A glutamine in a loop of the target, a MoaD/ThiS family protein from an unclassified Sphingomonas, is touched by both chains of the starting antibody Fv. Around it lie several acidic residues, a hydrophobic patch and an arginine. All structures and changes in binding described here come from computation, not experiment.

Target sequence: MTSVLFFGHLADRLGRQIDVPVDGATTVAEIRRELAARGEGFAELSDPRIRISVDQAIVGEDHPVPADAEVAFLPILSGG

Starting Fv: VH: QVQLVQSGGGVVQPGRSLKLSCLASGYTFTERFMNWVKQRPGRGLEWIGRIKPKSGTTHYNQDFKDRFTISRDKSKNTLYLQMNSLRPEDTAVYYCARTVHLNFADWGQGTLVTVSS VL: DIQMTQSPSTLSASVGDRVTITCKASENIDEFLSWYQQKPGKAPKLLIYGASSLQTGVPSRFSGSGSGTDFTLTISSLQPDDFATYYCGQNYQYPRTFGQGTKVEVK

The two are predicted to dock like this:
Amino acid sequence: MTSVLFFGHLADRLGRQIDVPVDGATTVAEIRRELAARGEGFAELSDPRIRISVDQAIVGEDHPVPADAEVAFLPILSGG
Amino acid sequence: QVQLVQSGGGVVQPGRSLKLSCLASGYTFTERFMNWVKQRPGRGLEWIGRIKPKSGTTHYNQDFKDRFTISRDKSKNTLYLQMNSLRPEDTAVYYCARTVHLNFADWGQGTLVTVSS
Amino acid sequence: DIQMTQSPSTLSASVGDRVTITCKASENIDEFLSWYQQKPGKAPKLLIYGASSLQTGVPSRFSGSGSGTDFTLTISSLQPDDFATYYCGQNYQYPRTFGQGTKVEVK
């Protein structure tokens, strides 16, 4: 199971964390697409301005997602 | 409140080994990545590596990978740094640090290691 | 590896001065830059994350700006508690890397 974390306003809408099953072939693009396809608040995850980290490193869409990964969706921080 | 209490330092001869400890409290230990950071006297900060406390999976700075090992004991909420084949350039203060929002939000008090012949 | 270069290395200032410290990354790190304060014999303390966000409990006289490769830490009116060494660190990729530090000392 991969832990998916949500930050900022995403956390308010989706909660702080969900667990997602992944296989060895899963990529960042695949996680983003699969979650966004859930609709409602998840649809926002398709926004390319939302950065994605895997194991606390900012990564591109082709990056692999290991089964023990932490995947975070990081919106642009607002000046609070 | 989060606390990281370090132990295990000291003076050792070159070629010897030392194991540093970092006791964590005030949060669920498995929820945050833990790190080791080195600071030589009069020099800046060097990241050694991090561990995922839940799985035990590590990632190292290549400069340290051959001689240093990061581990943890989940039952004791304790992070470890095993340092082998110590050299004079390993003389430093070693910090454990907890990552929050990709950043080192909480730091231990530091442990001095002195390697001298 | 991403190299982080701070300037100046040492800065002499008086209480009340506006202090500016710069940090340059060798490649793009977006906004994933943190600032740390360290006093002698103490651990570093996180001041600013995400280039411009204040850590809880940090006085508002501290501010950060920048993105990409060029970043600035500003202390709007230096206080006695602010004489310390300041480090930037990037959180974009592994290995994590830090600037060499800027010592802010009494003029």
């Amino acid at each position: 199971m991969t832990s998916v974390l949500f930050f900022g306003h995403l956390a308010d809408r989706l909660g702080r964390q969900i667990d997602v099953p992944v296989d060895g072939a899963t990529t960042v693009a695949e996680i983003r697409r699969e979650l966004a396809a859930r609709g409602e608040g998840f649809a926002e995850l398709s926004d390319p301005r939302i950065r994605i980290s895997v194991d606390q490193a900012i990564v591109g869409e082709d990056h692999p997602v290991p089964a023990d990964a932490e995947v975070a969706f990081l919106p642009i921080l607002s000046g609070g | 409140q989060v606390q990281l209490v370090q132990s295990g330092g000291g003076v050792v001869q070159p070629g010897r080994s030392l194991k540093l400890s970092c006791l964590a409290s005030g949060y669920t230990f498995t929820e945050r990545f833990m790190n080791w950071v080195k600071q030589r006297p009069g020099r800046g900060l060097e990241w050694i590596g991090r561990i995922k406390p839940k799985s035990g999976t590590t990632h190292y700075n290549q400069d340290f990978k051959d001689r240093f090992t990061i581990s943890r004991d989940k039952s004791k909420n304790t992070l470890y740094l095993q340092m082998n084949s110590l050299r004079p350039e390993d003389t430093a203060v070693y910090y454990c640090a907890r990552t929050v929002h990709l950043n080192f939000a909480d730091w231990g008090q530091g442990t001095l290691v002195t390697v001298s012949s | 590896d991403i190299q982080m270069t701070q300037s100046p290395s040492t800065l002499s200032a008086s209480v009340g001065d506006r202090v500016t410290i710069t940090c340059k990354a060798s490649e793009n790190i977006d906004e994933f830059l943190s600032w740390y304060q360290q006093k002698p014999g103490k651990a570093p303390k996180l001041l600013i994350y995400g280039a411009s966000s204040l850590q809880t409990g940090v006085p508002s006289r501290f501010s950060g700006s920048g993105s990409g490769t060029d970043f600035t830490l500003t202390i709007s009116s230096l206080q006695p508690d602010d004489f310390a060494t300041y480090y930037c660190g990037q959180n974009y990729q592994y290995p994590r890397t830090f600037g060499q530090g800027t010592k802010v000392e009494v003029k």

Numbering runs sequentially along each chain, without an antibody scheme, and numbered residues with no heavy-chain or light-chain label belong to the target. The glutamine is Q56. Each round makes swaps in the reference, the best design so far, which is initially the starting Fv.

Round 1 swaps H to W at heavy-chain position 101, in CDR-H3, where the histidine rests against F7. The variant is predicted to bind worse and is dropped. Tryptophan still meets F7 and also reaches R16, so the cost may lie in how its bulky ring fits.

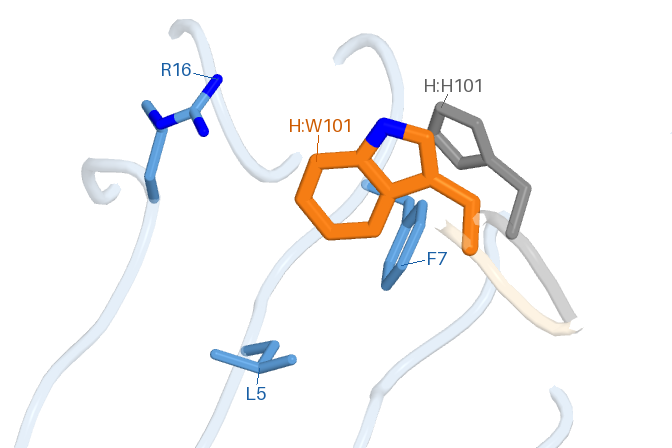
H to W at heavy-chain position 101, with the old side chain gray, the new one orange and target L5, F7 and R16 blue. The close-ups each come from a single predicted structure, whose polar contacts are dashed; a bond that most other predictions lack is treated as absent in the text.

Round 2 swaps F to G at heavy-chain position 33, T to I at heavy-chain position 99 and D to N at light-chain position 30. The phenylalanine covers D55, Q56 and E70, the threonine touches Q56, and the aspartate forms a salt bridge with R51. This design ranks far lower. It has no reliable placement on the target, perhaps because a ring and a charge pair disappear together.

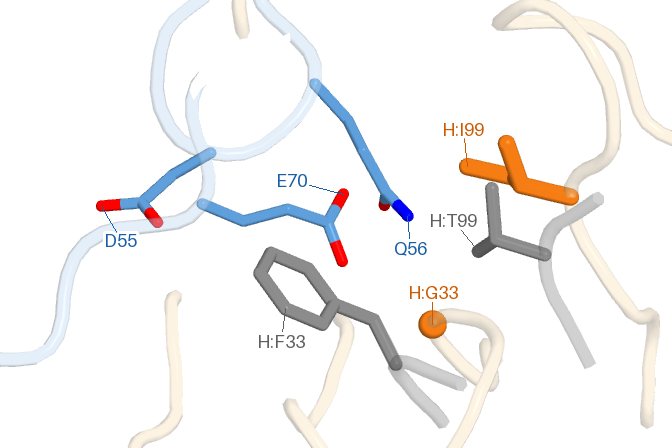
Heavy-chain F to G at position 33 and T to I at position 99, with D55, Q56 and E70.

Round 3 swaps V to T at heavy-chain position 100, a CDR-H3 residue with no lasting target contact. The modelled interaction gets stronger, and this becomes the reference. Threonine makes no lasting contact either, so the contacts leave the gain unexplained.

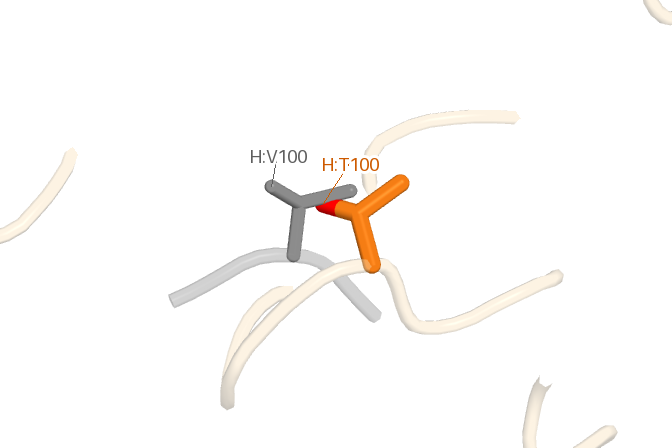
V to T at heavy-chain position 100, with no target residue near enough to draw.

Round 4 swaps K to H at heavy-chain position 52, S to V at light-chain position 52 and Y to L at light-chain position 92. The lysine, in CDR-H2, forms salt bridges with D55 and D68, the serine has no steady partner, and the tyrosine lies against I58 with a backbone hydrogen bond. Predicted binding is far worse. Leucine preserves the I58 contacts, but histidine and valine only graze the target. The pose shifts and heavy-chain S55 and T57 release D68, plausibly for want of the positive charge.

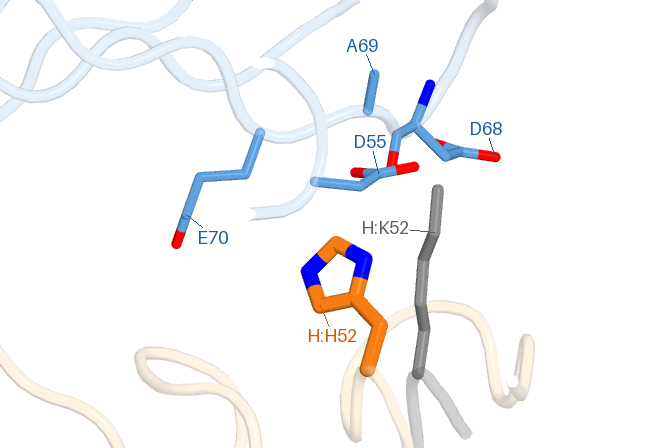
K to H at heavy-chain position 52, with D55, D68 and E70.

Round 5 swaps R to S at heavy-chain position 50, plus light-chain Y to F at position 92 and Y to R at position 94. The original arginine brushes D55, light-chain Y92 meets I58, and light-chain Y94 touches A57 and bonds to the D55 backbone. The modelled interaction weakens. The I58 contacts and backbone bond survive, but the A57 contact goes and serine finds no partner. In a shifted pose, heavy-chain K52 loses both salt bridges, which new polar contacts elsewhere apparently cannot replace.

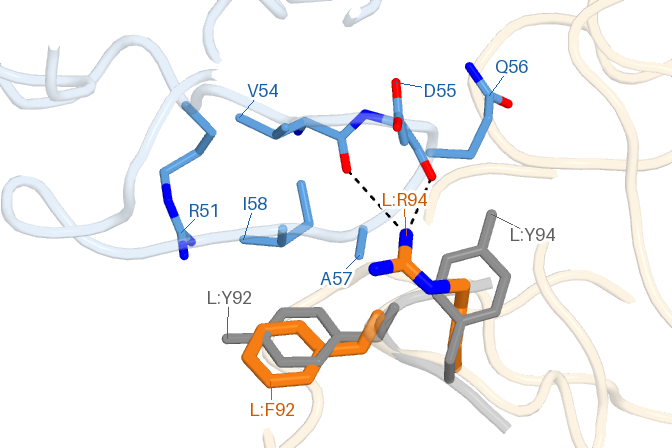
Light-chain Y to R at position 94 and Y to F at position 92, with D55, A57 and I58.

Round 6 swaps heavy-chain F to L at position 33 and L to G at position 102. Both original residues press on Q56, the phenylalanine also on D55 and E70. The pair ranks far lower. No dependable binding pose emerges, suggesting that too much packing around Q56 is removed.

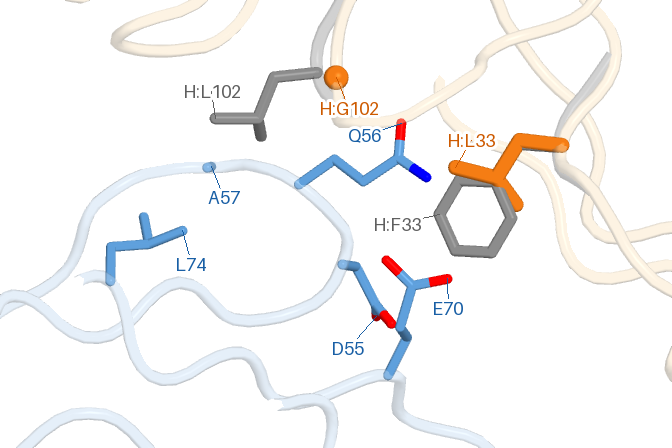
Heavy-chain F to L at position 33 and L to G at position 102, overlaid on the earlier pose beside D55, Q56 and E70.

Round 7 swaps H to V at heavy-chain position 101, where the reference histidine touches F7 and L74. The design is predicted to bind worse. Valine keeps F7 and, like heavy-chain T99, gains a hydrogen bond to Q56, in its case through the backbone. However, it misses L74, and light-chain E31 loses a salt bridge with R51, losses that may outweigh the gains.

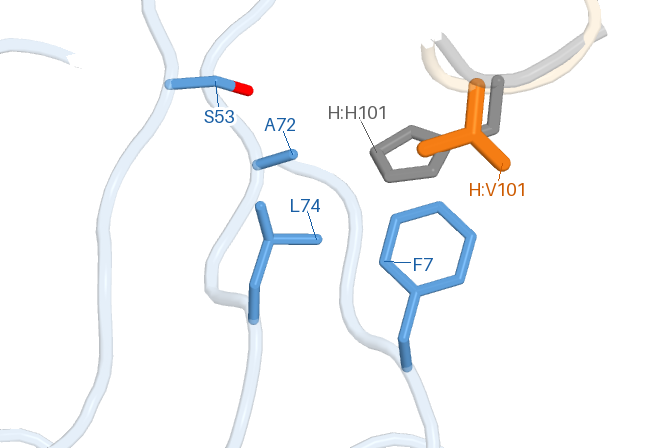
H to V at heavy-chain position 101, with F7, S53 and L74.

Round 8 swaps heavy-chain S to N at position 55 and L to N at position 102, plus Y to H at light-chain position 94. The serine bonds to D68, the leucine touches Q56, and the tyrosine meets D55 and A57. The ranking falls sharply. The complex cannot be modelled with confidence, so the damage cannot be traced to one swap.

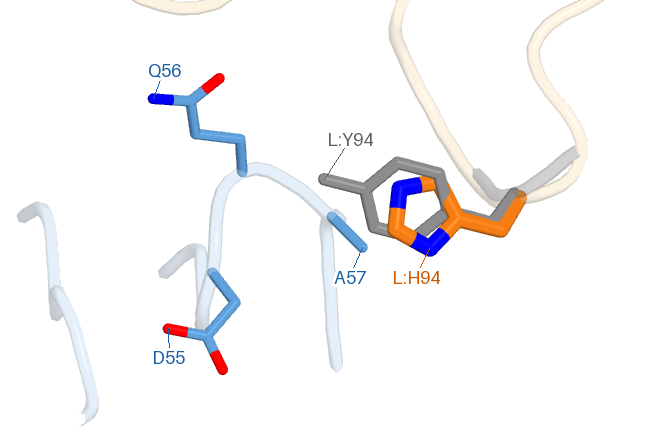
Y to H at light-chain position 94, overlaid on the earlier pose beside D55, Q56 and A57.

Round 9 swaps heavy-chain T to S at position 99 and H to V at position 101. The threonine sits against Q56, and the histidine against F7 and L74. Predicted binding improves, and both swaps join the reference. Serine hydrogen-bonds to Q56 through backbone and side chain, valine contacts F7, S53, Q56 and L74, and heavy-chain L102 moves from Q56 to F7. Since this valine alone ranks lower, the smaller serine may let the loop settle in a way that suits it.

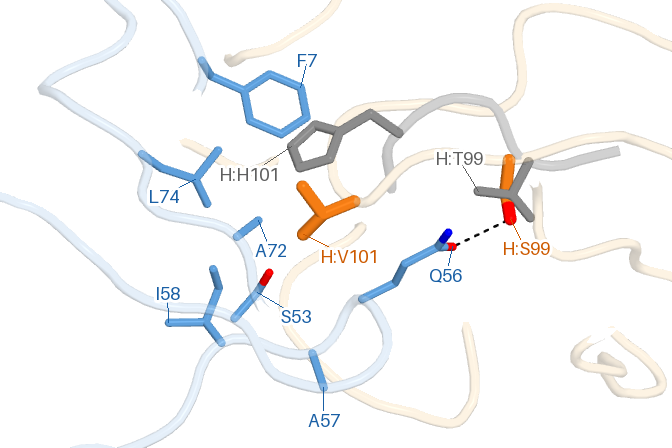
Heavy-chain H to V at position 101 and T to S at position 99, with F7, S53, Q56 and L74.

Round 10 swaps heavy-chain F to Y at position 33 and L to Y at position 102, plus Y to T at light-chain position 94. The phenylalanine covers D55, Q56 and E70, the leucine F7 and L77, and the tyrosine D55 and A57. The modelled interaction gets much weaker. Both new rings still touch the target, though no longer E70 or L77, and threonine falls out of contact. Heavy-chain K52 and T57 also lose hydrogen bonds to D68, so the cost is probably shared.

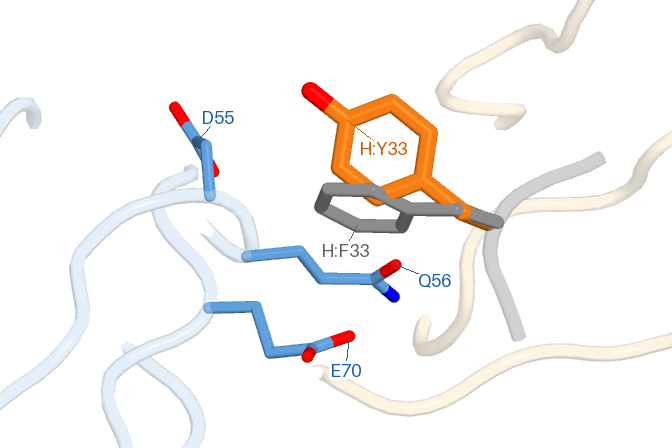
F to Y at heavy-chain position 33, with D55, Q56 and E70.

Round 11 swaps A to Q at heavy-chain position 105, a CDR-H3 residue without a steady target partner. The ranking is about unchanged, and the reference stays. Glutamine does not engage the target either, which likely explains the indifference, although light-chain Y94 stops packing against D55.

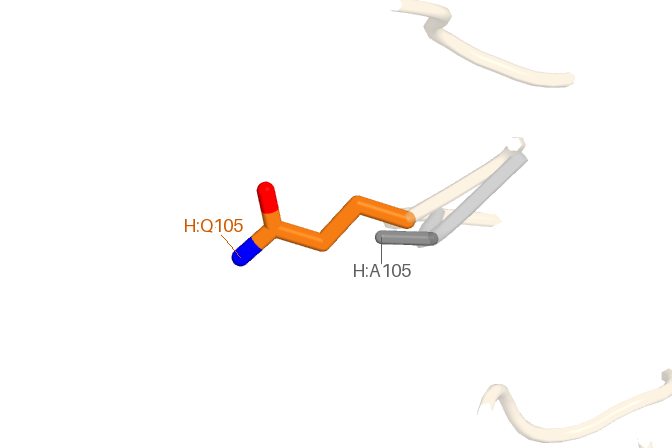
A to Q at heavy-chain position 105, with no target residue within drawing range.

Round 12 swaps heavy-chain R to E at position 32 and S to Y at position 99, plus R to H at light-chain position 96. Heavy-chain R32 sits near the similarly charged R16, and the other two bond to Q56. This combination is predicted to bind far worse. The repulsion is gone, but tyrosine lacks serine's side-chain bond and histidine hardly reaches Q56. A looser hold on the glutamine is a likely cause.

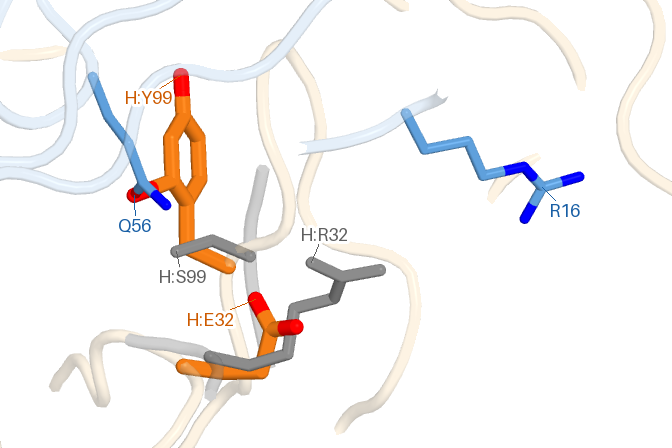
Heavy-chain S to Y at position 99 and R to E at position 32, with R16 and Q56.

Round 13 swaps light-chain E to L at position 31, Y to H at position 92 and Y to R at position 94. The first touches L77, the second I58, and the third D55 and A57. The variant ranks lower. The L77 and I58 contacts persist and new hydrogen bonds appear elsewhere, but arginine keeps only the D55 backbone bond. As in round 5, the missing ring against A57 may matter.

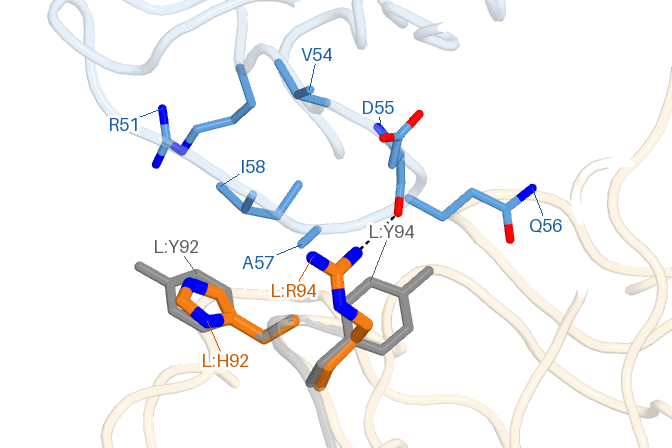
Light-chain Y to R at position 94 and Y to H at position 92, with D55, A57 and I58.

Round 14 swaps light-chain F to L at position 32 and Y to W at position 92. The phenylalanine spans R51, I58, L74 and L77, and the tyrosine meets I58. Predicted binding stays about level, and neither swap is kept. Leucine reaches only I58, while tryptophan adds R51, possibly offsetting the loss.

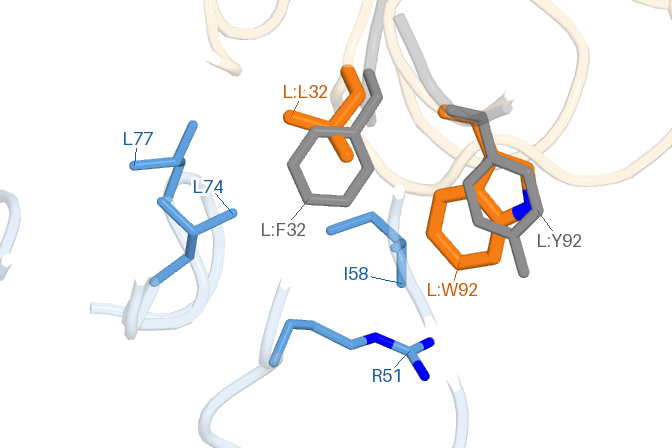
Light-chain F to L at position 32 and Y to W at position 92, with R51, I58, L74 and L77.

Round 15 swaps K to E at heavy-chain position 52, the salt-bridge partner of D55 and D68. The modelled interaction becomes far weaker. Glutamate only skims D68, and heavy-chain S55 and T57 lose their bonds to it. This lone swap supports the reading of round 4: the two aspartates appear to need a positive partner, and would repel an acid.

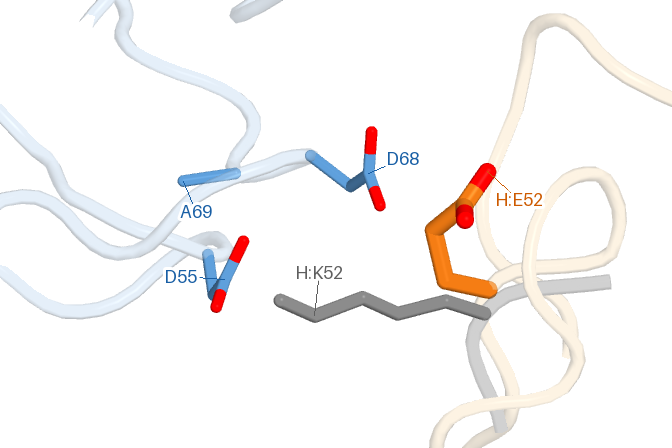
K to E at heavy-chain position 52, with D55, D68 and A69.

Round 16 swaps heavy-chain R to K at position 32 and V to I at position 101, plus R to K at light-chain position 96. Heavy-chain R32 lies near R16, the valine touches F7, S53, Q56 and L74, and light-chain R96 bonds to the Q56 backbone. The design ranks higher, and all three swaps are carried forward. Isoleucine adds A57 and I58, heavy-chain K32 avoids R16, and light-chain K96 keeps the bond. Fuller packing and less repulsion could both contribute, but neither is isolated.

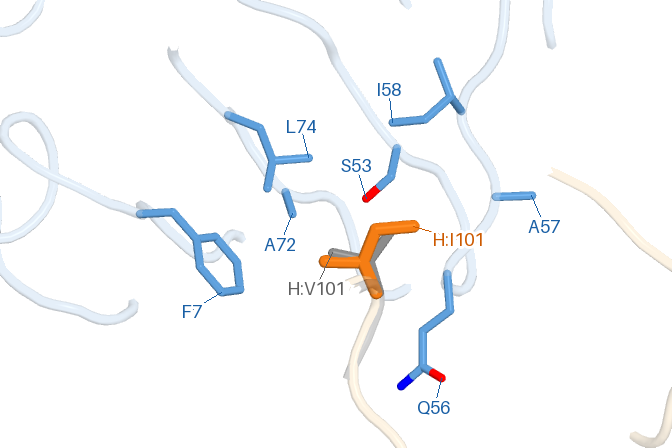
V to I at heavy-chain position 101, with F7, Q56, A57, I58 and L74.

Round 17 swaps heavy-chain F to D at position 33 and S to G at position 55, plus K to L at light-chain position 96. The phenylalanine covers D55, Q56 and E70, while the serine bonds to D68 and the lysine to Q56. Predicted binding drops steeply. No trustworthy pose is found, perhaps because an acid now faces acids and two hydrogen-bonding side chains are gone.

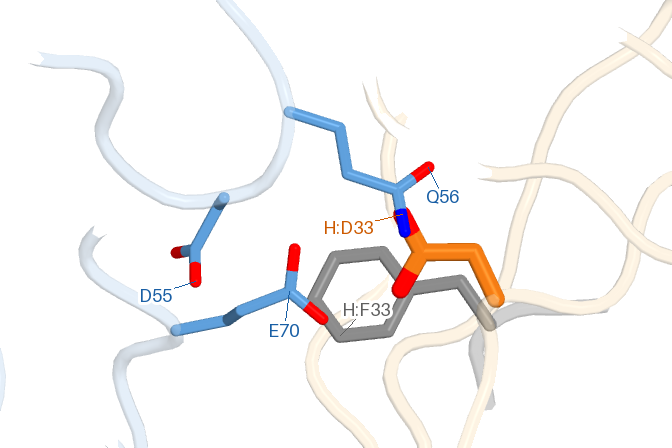
F to D at heavy-chain position 33, with D55, Q56 and E70.

Round 18 swaps S to T at heavy-chain position 99, plus light-chain Y to L at position 92 and K to R at position 96. The serine and lysine bond to Q56, and the tyrosine meets I58. The result ranks far lower. All three replacements make the same contacts as before, which leaves the drop unexplained.

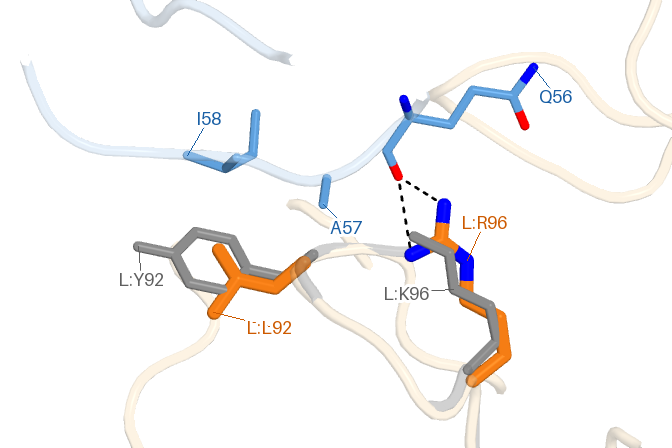
Light-chain Y to L at position 92 and K to R at position 96, with Q56, A57 and I58.

The best design is the one from round 16, predicted to bind far better than the start and with a confidently modelled interface. It carries heavy-chain K32, S99, T100 and I101, and light-chain K96.

Final Fv: VH: QVQLVQSGGGVVQPGRSLKLSCLASGYTFTEKFMNWVKQRPGRGLEWIGRIKPKSGTTHYNQDFKDRFTISRDKSKNTLYLQMNSLRPEDTAVYYCARSTILNFADWGQGTLVTVSS VL: DIQMTQSPSTLSASVGDRVTITCKASENIDEFLSWYQQKPGKAPKLLIYGASSLQTGVPSRFSGSGSGTDFTLTISSLQPDDFATYYCGQNYQYPKTFGQGTKVEVK

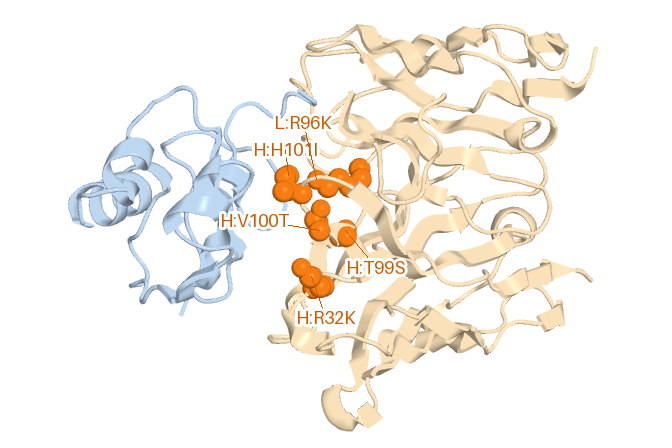
The whole final complex, target pale blue and binder pale orange, with side chains that differ from the start as orange spheres.

The predictions favor a lysine at heavy-chain position 52 to pair with D55 and D68, supported by hydroxyls at heavy-chain positions 55 and 57. Around Q56 they favor the ring of heavy-chain F33, a small hydrogen-bonding serine at heavy-chain position 99 and a donor such as light-chain K96. For the patch of F7, I58 and L74, they favor a branched aliphatic residue at heavy-chain position 101 when that serine accompanies it, flanked by heavy-chain T100 and L102. Light-chain D30 and E31 pair with R51, and light-chain F32, Y92 and Y94 cover A57 and I58 between them.

The clearest things to avoid are an acid at heavy-chain position 52 and, less severely, tryptophan at heavy-chain position 101. Every design that replaces heavy-chain F33 or L102 or light-chain Y94, or puts leucine at light-chain position 92, also ranks lower, though these swaps always come with others.